A binder for this site has to cover exposed aromatic and methionine side chains while also accommodating the charged groups and backbone amides around them. The target is a luciferase domain-containing protein from Bacillales, and the binder was a helical miniprotein of 91 residues. All structures and binding effects described here were computed, and none was measured.

Target sequence: MTGSGGTALTEELLTWDGVTKHPHRYGGIEFQLNGKEIGHLHGNRLFDLLSPKSERDRWIEEGKARPHHMYPDSNWVSVYLNSEQDVTHAVEIARYKFERMQE

Starting binder: SDEKILKKIKKIYKYLKEKSFGEIVKERNKEKLFKFIARIGRLISKASKSGNKEIRKEAKKLLKIFNKFLRFVRKAGYSEEFLDNLYGEIA

Computed backbone of the complex, before any changes:
């Protein structure tokens, strides 16, 4: 139906216990757990998330994420949400971080 | 206005291009450096979304040298946490 990438990602993440949605700068949406950011959307097609360097490097090597769209030297990664598989990758990456944040 | 945005972008570009990165860092404590970088990052983000083609072009130019500056800041010995937070403010 109207499931664009960002909408699909948002629907999934909000089913996770304790995850909330908030305004993010530049008109985006930010997902939080206990007041700490999991990641954020720019529009409906670009998901950014901060990971430790080893996780960042893994996701990039596996082809699931790209270096950040403006700051490629950072530990932030970008997932362009163009397909259902891209959303699946974003969910996997976000889930990995979400579980770490609960520890 | 477009004119004010373009003028600010060009001024910051000239500053970063002409002044040594070491001097820029040395002039500022950690908090002032964070704020300086955050303001530039926010400007670049706004300018990159402008309907004005010249502003978008100049923003890309500024982003290029800005990333060079950020690499210098990383090498200047700031912690990984500081850098992650800094990028988080402008990402």
């Amino acid at each position: 139906m109207t499931g664009s990438g960002g909408t699909a990602l948002t629907e999934e993440l909000l089913t996770w216990d304790g995850v909330t949605k908030h305004p993010h700068r530049y008109g985006g949406i930010e997902f939080q757990l206990n007041g700490k950011e999991i990641g954020h959307l720019h529009g409906n097609r670009l998901f950014d998330l901060l990971s430790p360097k080893s996780e960042r490097d893994r996701w990039i090597e596996e082809g699931k994420a790209r270096p950040h769209h403006m700051y490629p030297d950072s530990n932030w990664v970008s997932v362009y949400l163009n397909s259902e598989q891209d959303v699946t990758h974003a969910v996997e990456i976000a889930r990995y971080k979400f579980e770490r944040m609960q520890e | 206005s477009d004119e004010k945005i373009l003028k600010k972008i060009k001024k910051i570009y000239k500053y970063l291009k002409e002044k040594s990165f070491g001097e820029i860092v040395k002039e500022r404590n950690k908090e002032k450096l964070f704020k300086f970088i955050a303001r530039i990052g926010r400007l670049i983000s706004k300018a990159s979304k402008s309907g004005n083609k010249e502003i978008r072009k100049e923003a890309k130019k500024l982003l290029k040298i800005f990333n060079k500056f950020l690499r210098f800041v990383r090498k200047a010995g700031y912690s990984e946490e500081f850098l992650d937070n800094l990028y988080g403010e402008i990402a």

In the starting model, binder helices 3, 4 and 5 surrounded the target's loop from H68 to N75, and also reached its R25 and Y26. Each mutant was made from the best design so far and compared with it. Mutations always refer to the binder.

I44H+L70Q was far inferior by the score. I44 in helix 3 had rested against the target's M70, and L70 in helix 4 against the target's Y71, but the mutant could not be placed reliably. Putting polar groups beside these largely nonpolar side chains was a plausible cause, though neither mutation was tested alone.

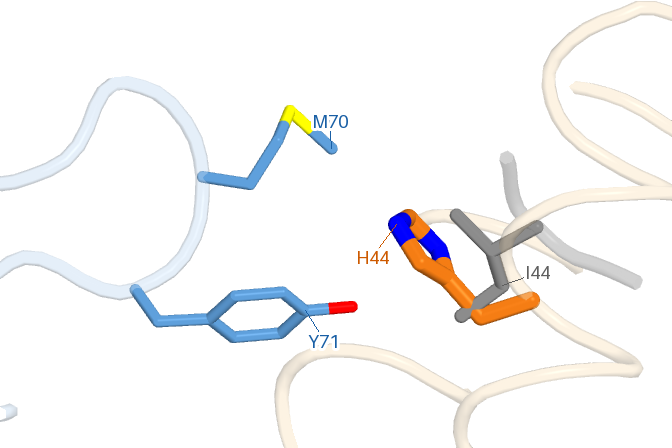
I44H near the target's M70 and Y71, with the old side chain gray, the new one orange and target residues blue. The close-ups each come from a single predicted structure, whose polar contacts are dashed; a bond that most other predictions lack is treated as absent in the text.

D84E+I90L, both in helix 5, raised predicted affinity and became the best design so far. D84 had touched the target's L50 and hydrogen-bonded to its N75, whereas E84 found no consistent partner. L90 lay against the target's Y71, as isoleucine had. Binder A91 gained a backbone hydrogen bond to the target's H40, and binder E80 lost its bond to N75. These contacts did not readily explain the gain.

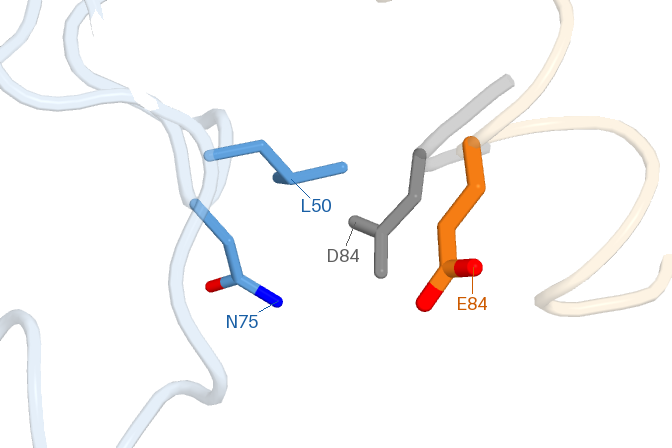
D84E with the target's L50 and N75.

K49Q was predicted to be neutral and was not kept. This helix 3 lysine only grazed the target's Y26, and glutamine made no lasting contact, so there was apparently little to lose at this stage.

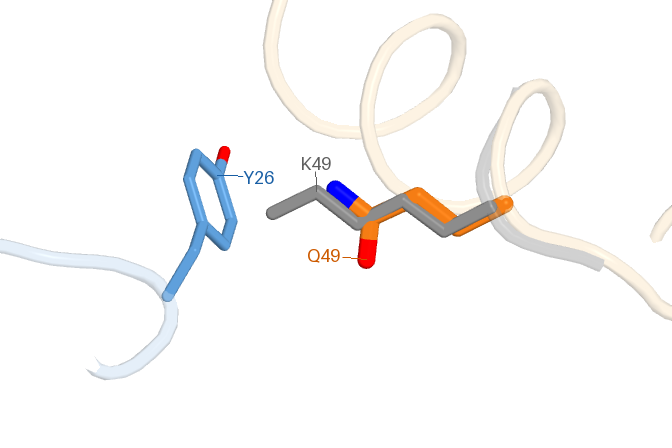
K49Q beside the target's Y26.

With Y87A, computed binding went down. The tyrosine in helix 5 had lain against the target's Y71 and S74, while alanine offered only a backbone hydrogen bond to its W76. Binder E89 gained a salt bridge to the target's R25, but that seemingly could not make up for the missing ring.

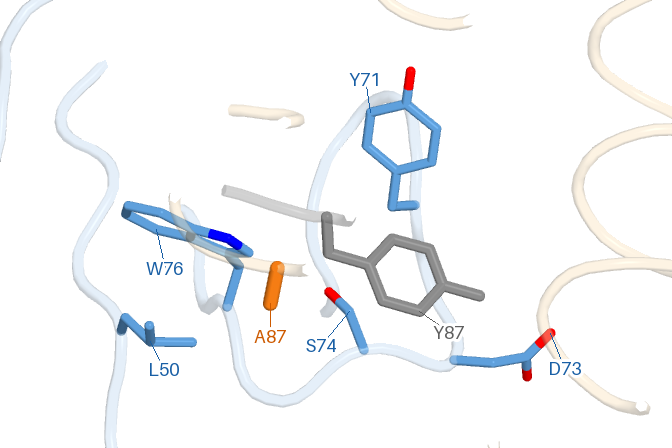
Y87A among the target's L50, Y71, D73, S74 and W76.

I12G+S45T+L90I was superior by the score, and all three mutations were carried forward. S45 in helix 3 had touched only the target's Y26; threonine also reached its M70 and hydrogen-bonded to its Y71. A hydroxyl paired with a methyl group is a reasonable match for such a mixed surface. The restored I90 stayed against Y71 and added a backbone hydrogen bond to Y26, while position 12 in helix 1 remained out of contact.

Helix 3 also engaged more widely: G41 bonded through its backbone to the target's Y71, K46 met Y26, and S48 met M70. Some contacts went, including that of binder L70 with the target's Y71. Better seating of helix 3 may explain the gain, but no single mutation could be credited.

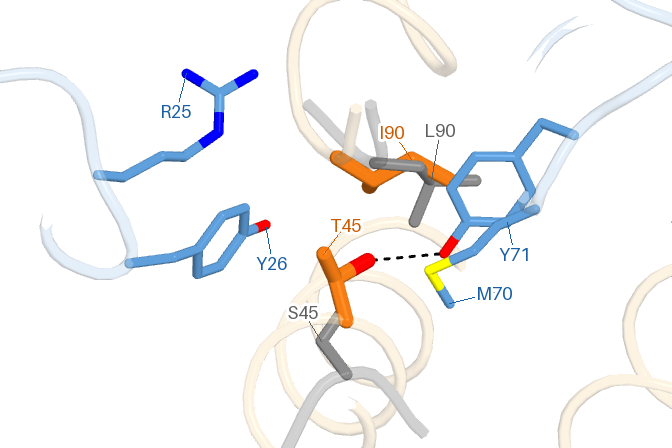
S45T and L90I with the target's R25, Y26, M70 and Y71.

F69L left predicted affinity about where it was, and phenylalanine stayed. Neither side chain at this helix 4 position engaged the target.

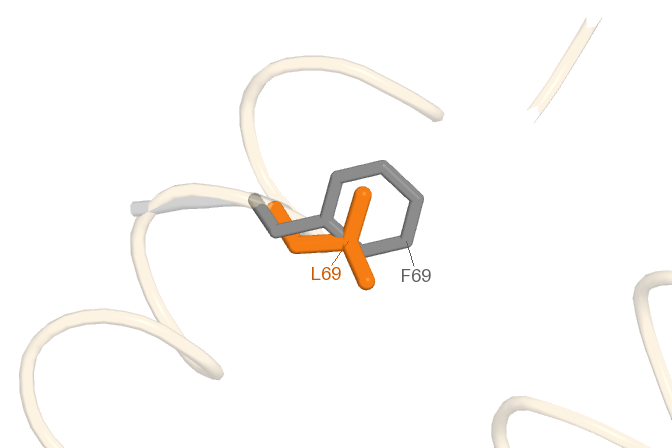
F69L, with no target residue near enough to be drawn.

A38V+K46F+G88N was predicted to be tolerated, with no clear benefit, and was set aside. In helix 3, position 38 stayed off the target and F46 took over the lysine's contact with the target's Y26. In helix 5, N88 kept the backbone bond to the target's R25 and added packing and a hydrogen bond with W76. However, binder R42 came close to the similarly charged R25, which may have offset the additions.

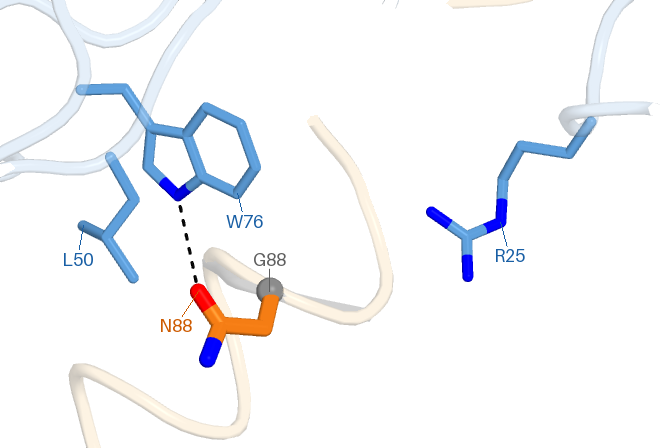
G88N with the target's R25, L50 and W76.

The reversion E84D was predicted to be deleterious. By now E84 lay against the target's N75 and hydrogen-bonded to its backbone. Aspartate also touched and bonded to N75, and contacted L50 as well, so a shortage of contacts was not the problem. Glutamate's extra methylene may let it reach the backbone more comfortably. This isolated comparison suggested that D84E had contributed to the earlier gain.

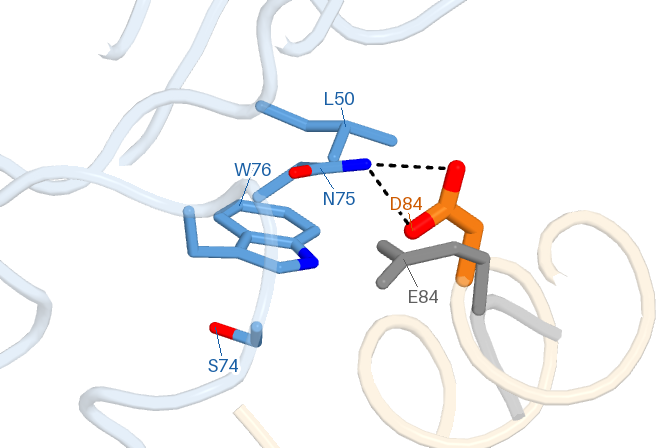
E84D with the target's L50, S74, N75 and W76.

For L43F, computed binding went up, making it the best design so far. Neither residue at this helix 3 position held a contact with the target, so the interface offered no explanation. The larger ring might have helped support the helix from within the binder.

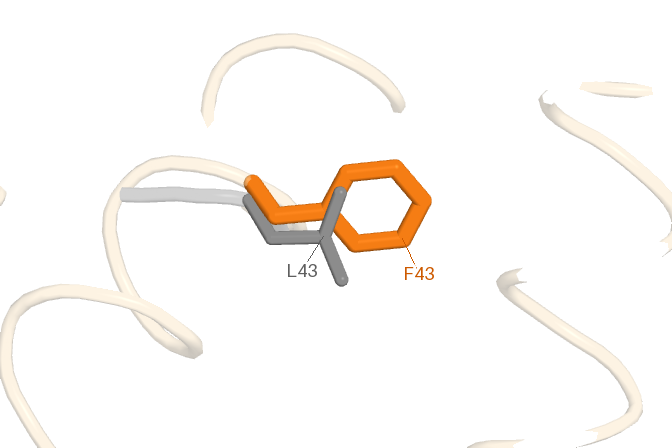
L43F, with no target residue within drawing range.

L63F was predicted to be severely damaging. Phenylalanine in helix 4 touched the target's M70 and Y71, just as leucine had, but the hydrogen bonds from binder G41 to Y71 and from binder N67 to the M70 backbone disappeared. The ring was probably too bulky to let the target loop settle closely.

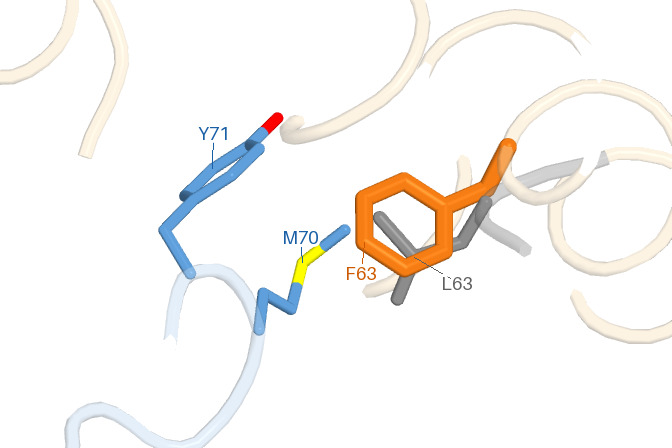
L63F against the target's M70 and Y71.

Predicted affinity was lower for E89P+I90L. Near the end of helix 5, proline preserved the backbone bond to the target's R25, while L90 stayed on Y71 but lacked isoleucine's backbone bond to Y26. Binder T45 and S48 also came off the target's M70, and K46 off Y26. Proline's rigid backbone may have shifted the fit, although the two mutations were not separated here.

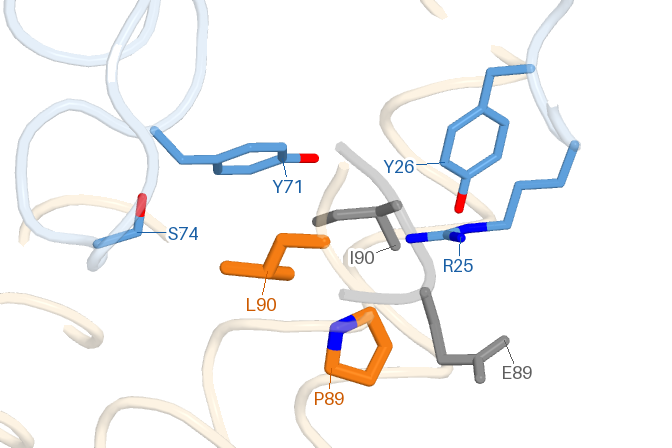
I90L and E89P with the target's R25, Y26, Y71 and S74.

R71Y was inferior by the score. The helix 4 arginine had lain against the target's D73 and formed a salt bridge with it, whereas the uncharged tyrosine had no stable partner. Loss of that charge pairing was the simplest explanation.

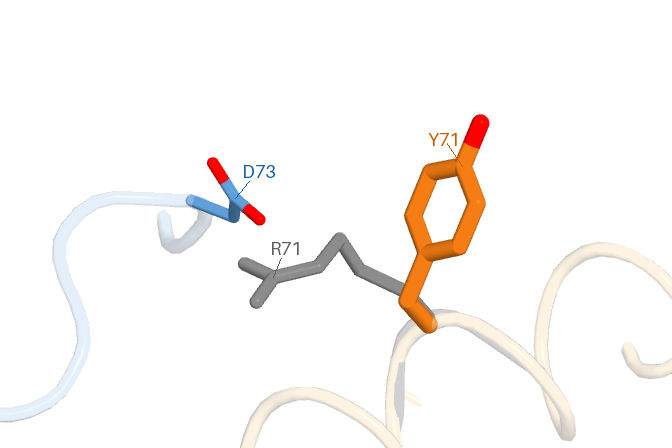
R71Y near the target's D73.

G41E sent computed binding sharply down. The glutamate in helix 3 looked productive, forming a salt bridge to the target's R25, a hydrogen bond to Y26, and packing with Y26 and Y71. Yet glycine's backbone bond to Y71 was gone, binder T45 lost its hold on M70 and Y71, and K46 left Y26. The added side chain probably propped the helix away from its preferred position.

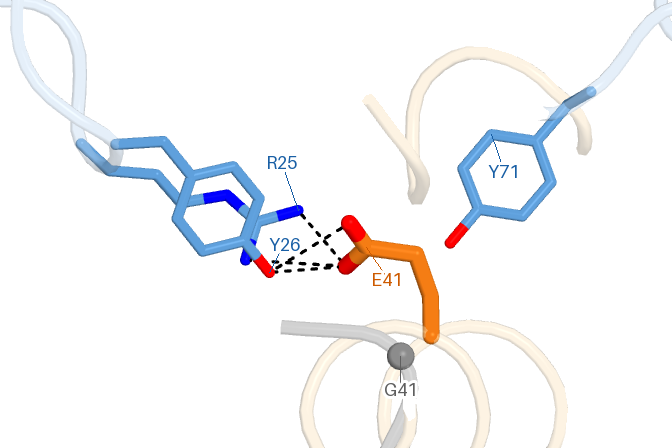
G41E with the target's R25, Y26 and Y71.

F66V+R74N+E84Y was predicted to be deleterious. In helix 4, valine no longer reached the target's Y71 as F66 had, while N74 replaced a glancing contact with D73 by a hydrogen bond to its backbone. Y84 gave up the target's N75 for L50, S51 and P52. Binder Y87 also left Y71, and K49 lost contacts it had by then acquired with the target's H42 and H69. Losing aromatic cover around Y71 may have mattered, but blame could not be divided.

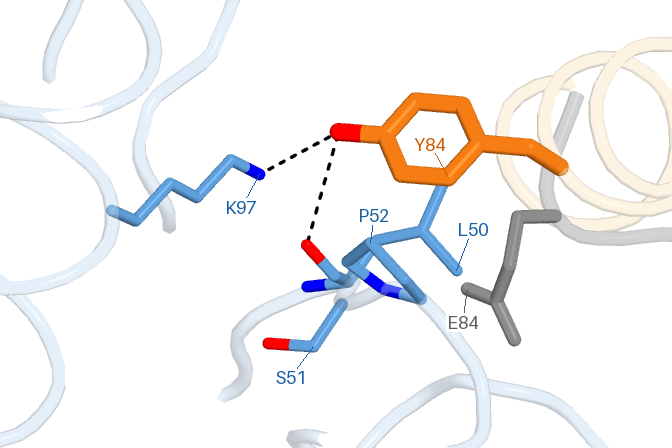
E84Y with the target's L50, S51, P52 and K97, the old binder being laid onto the new pose.

G41L+K49T gave much lower predicted affinity. The model found no dependable arrangement for the complex, so only the old contacts could be read: G41 had bonded to the target's Y71, and K49 had touched Y26 and H42 and bonded to H69. Crowding at position 41 would agree with G41E, though shortening the now engaged lysine could also have contributed.

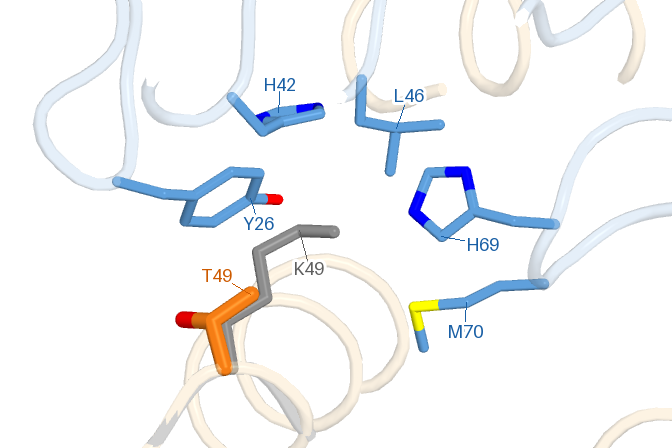
K49T with the target's Y26, H42, L46, H69 and M70, the mutant being laid onto the earlier design's pose.

Computed binding fell with Y87F. Both rings lay against the target's Y71, D73 and S74, so the contacts did not account for the difference. The hydroxyl may suit this polar stretch of loop, although no specific hydrogen bond was identified for it.

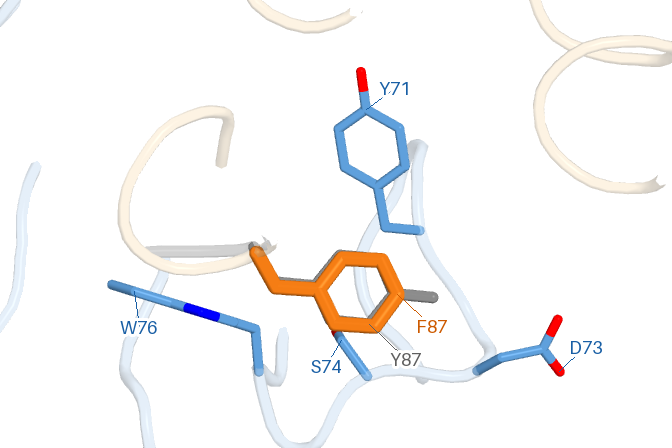
Y87F with the target's Y71, D73, S74 and W76.

F66M+E84L+Y87R was predicted to be strongly deleterious. It removed the F66 and Y87 rings from around the target's Y71, along with the carboxylate that bonded to the N75 backbone. No trustworthy binding geometry emerged, and any of these losses could have been responsible.

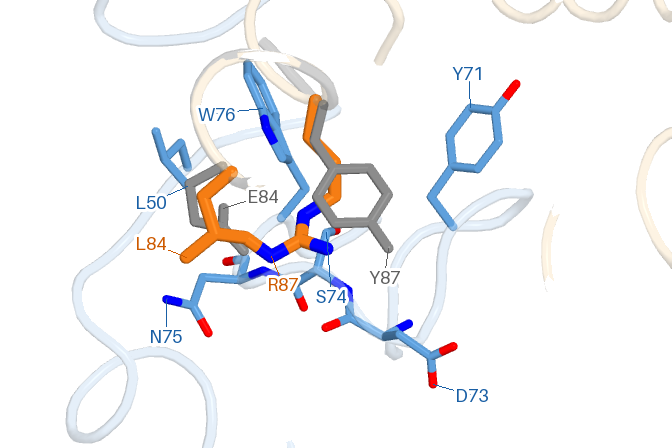
Y87R and E84L with the target's L50, Y71, D73, S74, N75 and W76, the mutant being laid onto the earlier design's pose.

By the score, S48W+R71Y was far inferior. Tryptophan in helix 3 touched the target's M70, as serine had, and the salt bridge to its D73 was again lost. Since R71Y alone had cost less, the bulky indole probably added a penalty of its own.

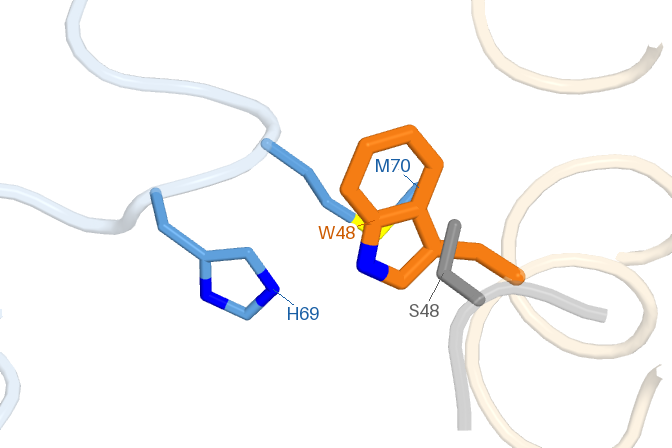
S48W beside the target's H69 and M70.

L63T was predicted to be neutral, and leucine was retained. Threonine kept the contact with the target's M70 but not with Y71. Taken with L63F, this suggested that the position accepted a smaller side chain much more easily than a larger one.

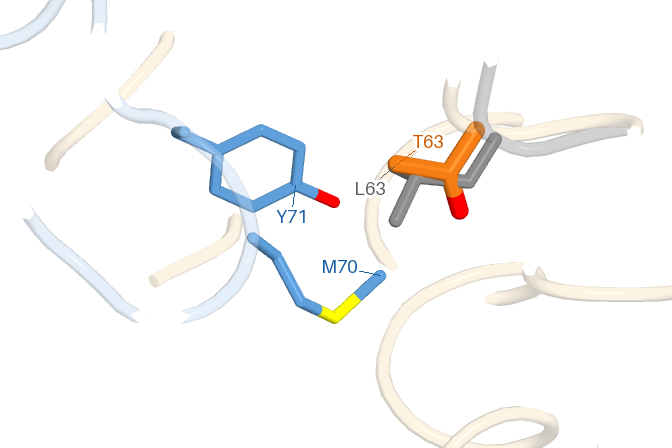
L63T with the target's M70 and Y71.

The overall best was the design obtained with L43F, carrying I12G+L43F+S45T+D84E relative to the start. It was far superior to the starting binder by the score, and its interface was modelled with confidence.

Final binder: SDEKILKKIKKGYKYLKEKSFGEIVKERNKEKLFKFIARIGRFITKASKSGNKEIRKEAKKLLKIFNKFLRFVRKAGYSEEFLENLYGEIA

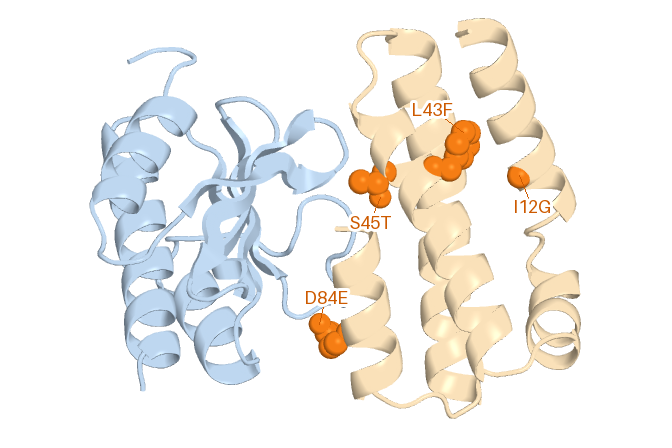
The whole final complex, with the target pale blue, the binder pale orange and side chains that differ from the start as orange spheres.

The predictions favored a close fit around the target's M70 and Y71. On the binder, that meant glycine at 41, a modestly sized residue at 63 and probably a small one at 48. Threonine at 45, phenylalanine at 66 and isoleucine at 90 completed the packing, with N67 bonding to the M70 backbone, though none of these was tested alone. Along the more polar part of the loop, the preferred binder residues were tyrosine at 87, arginine at 71 opposite the target's D73, and glutamate at 84 for the N75 backbone. The binder's C-terminal backbone bonded to the target's R25 and Y26, and phenylalanine was favored at 43 without making direct contact.

The changes to avoid, by these predictions, were added bulk at binder positions 41, 63 and probably 48, polar replacements at 44 and 70 together, and removal of the charge at 71 or the hydroxyl at 87. New contacts, even a salt bridge, did not raise predicted affinity when they displaced the close fit to the target loop.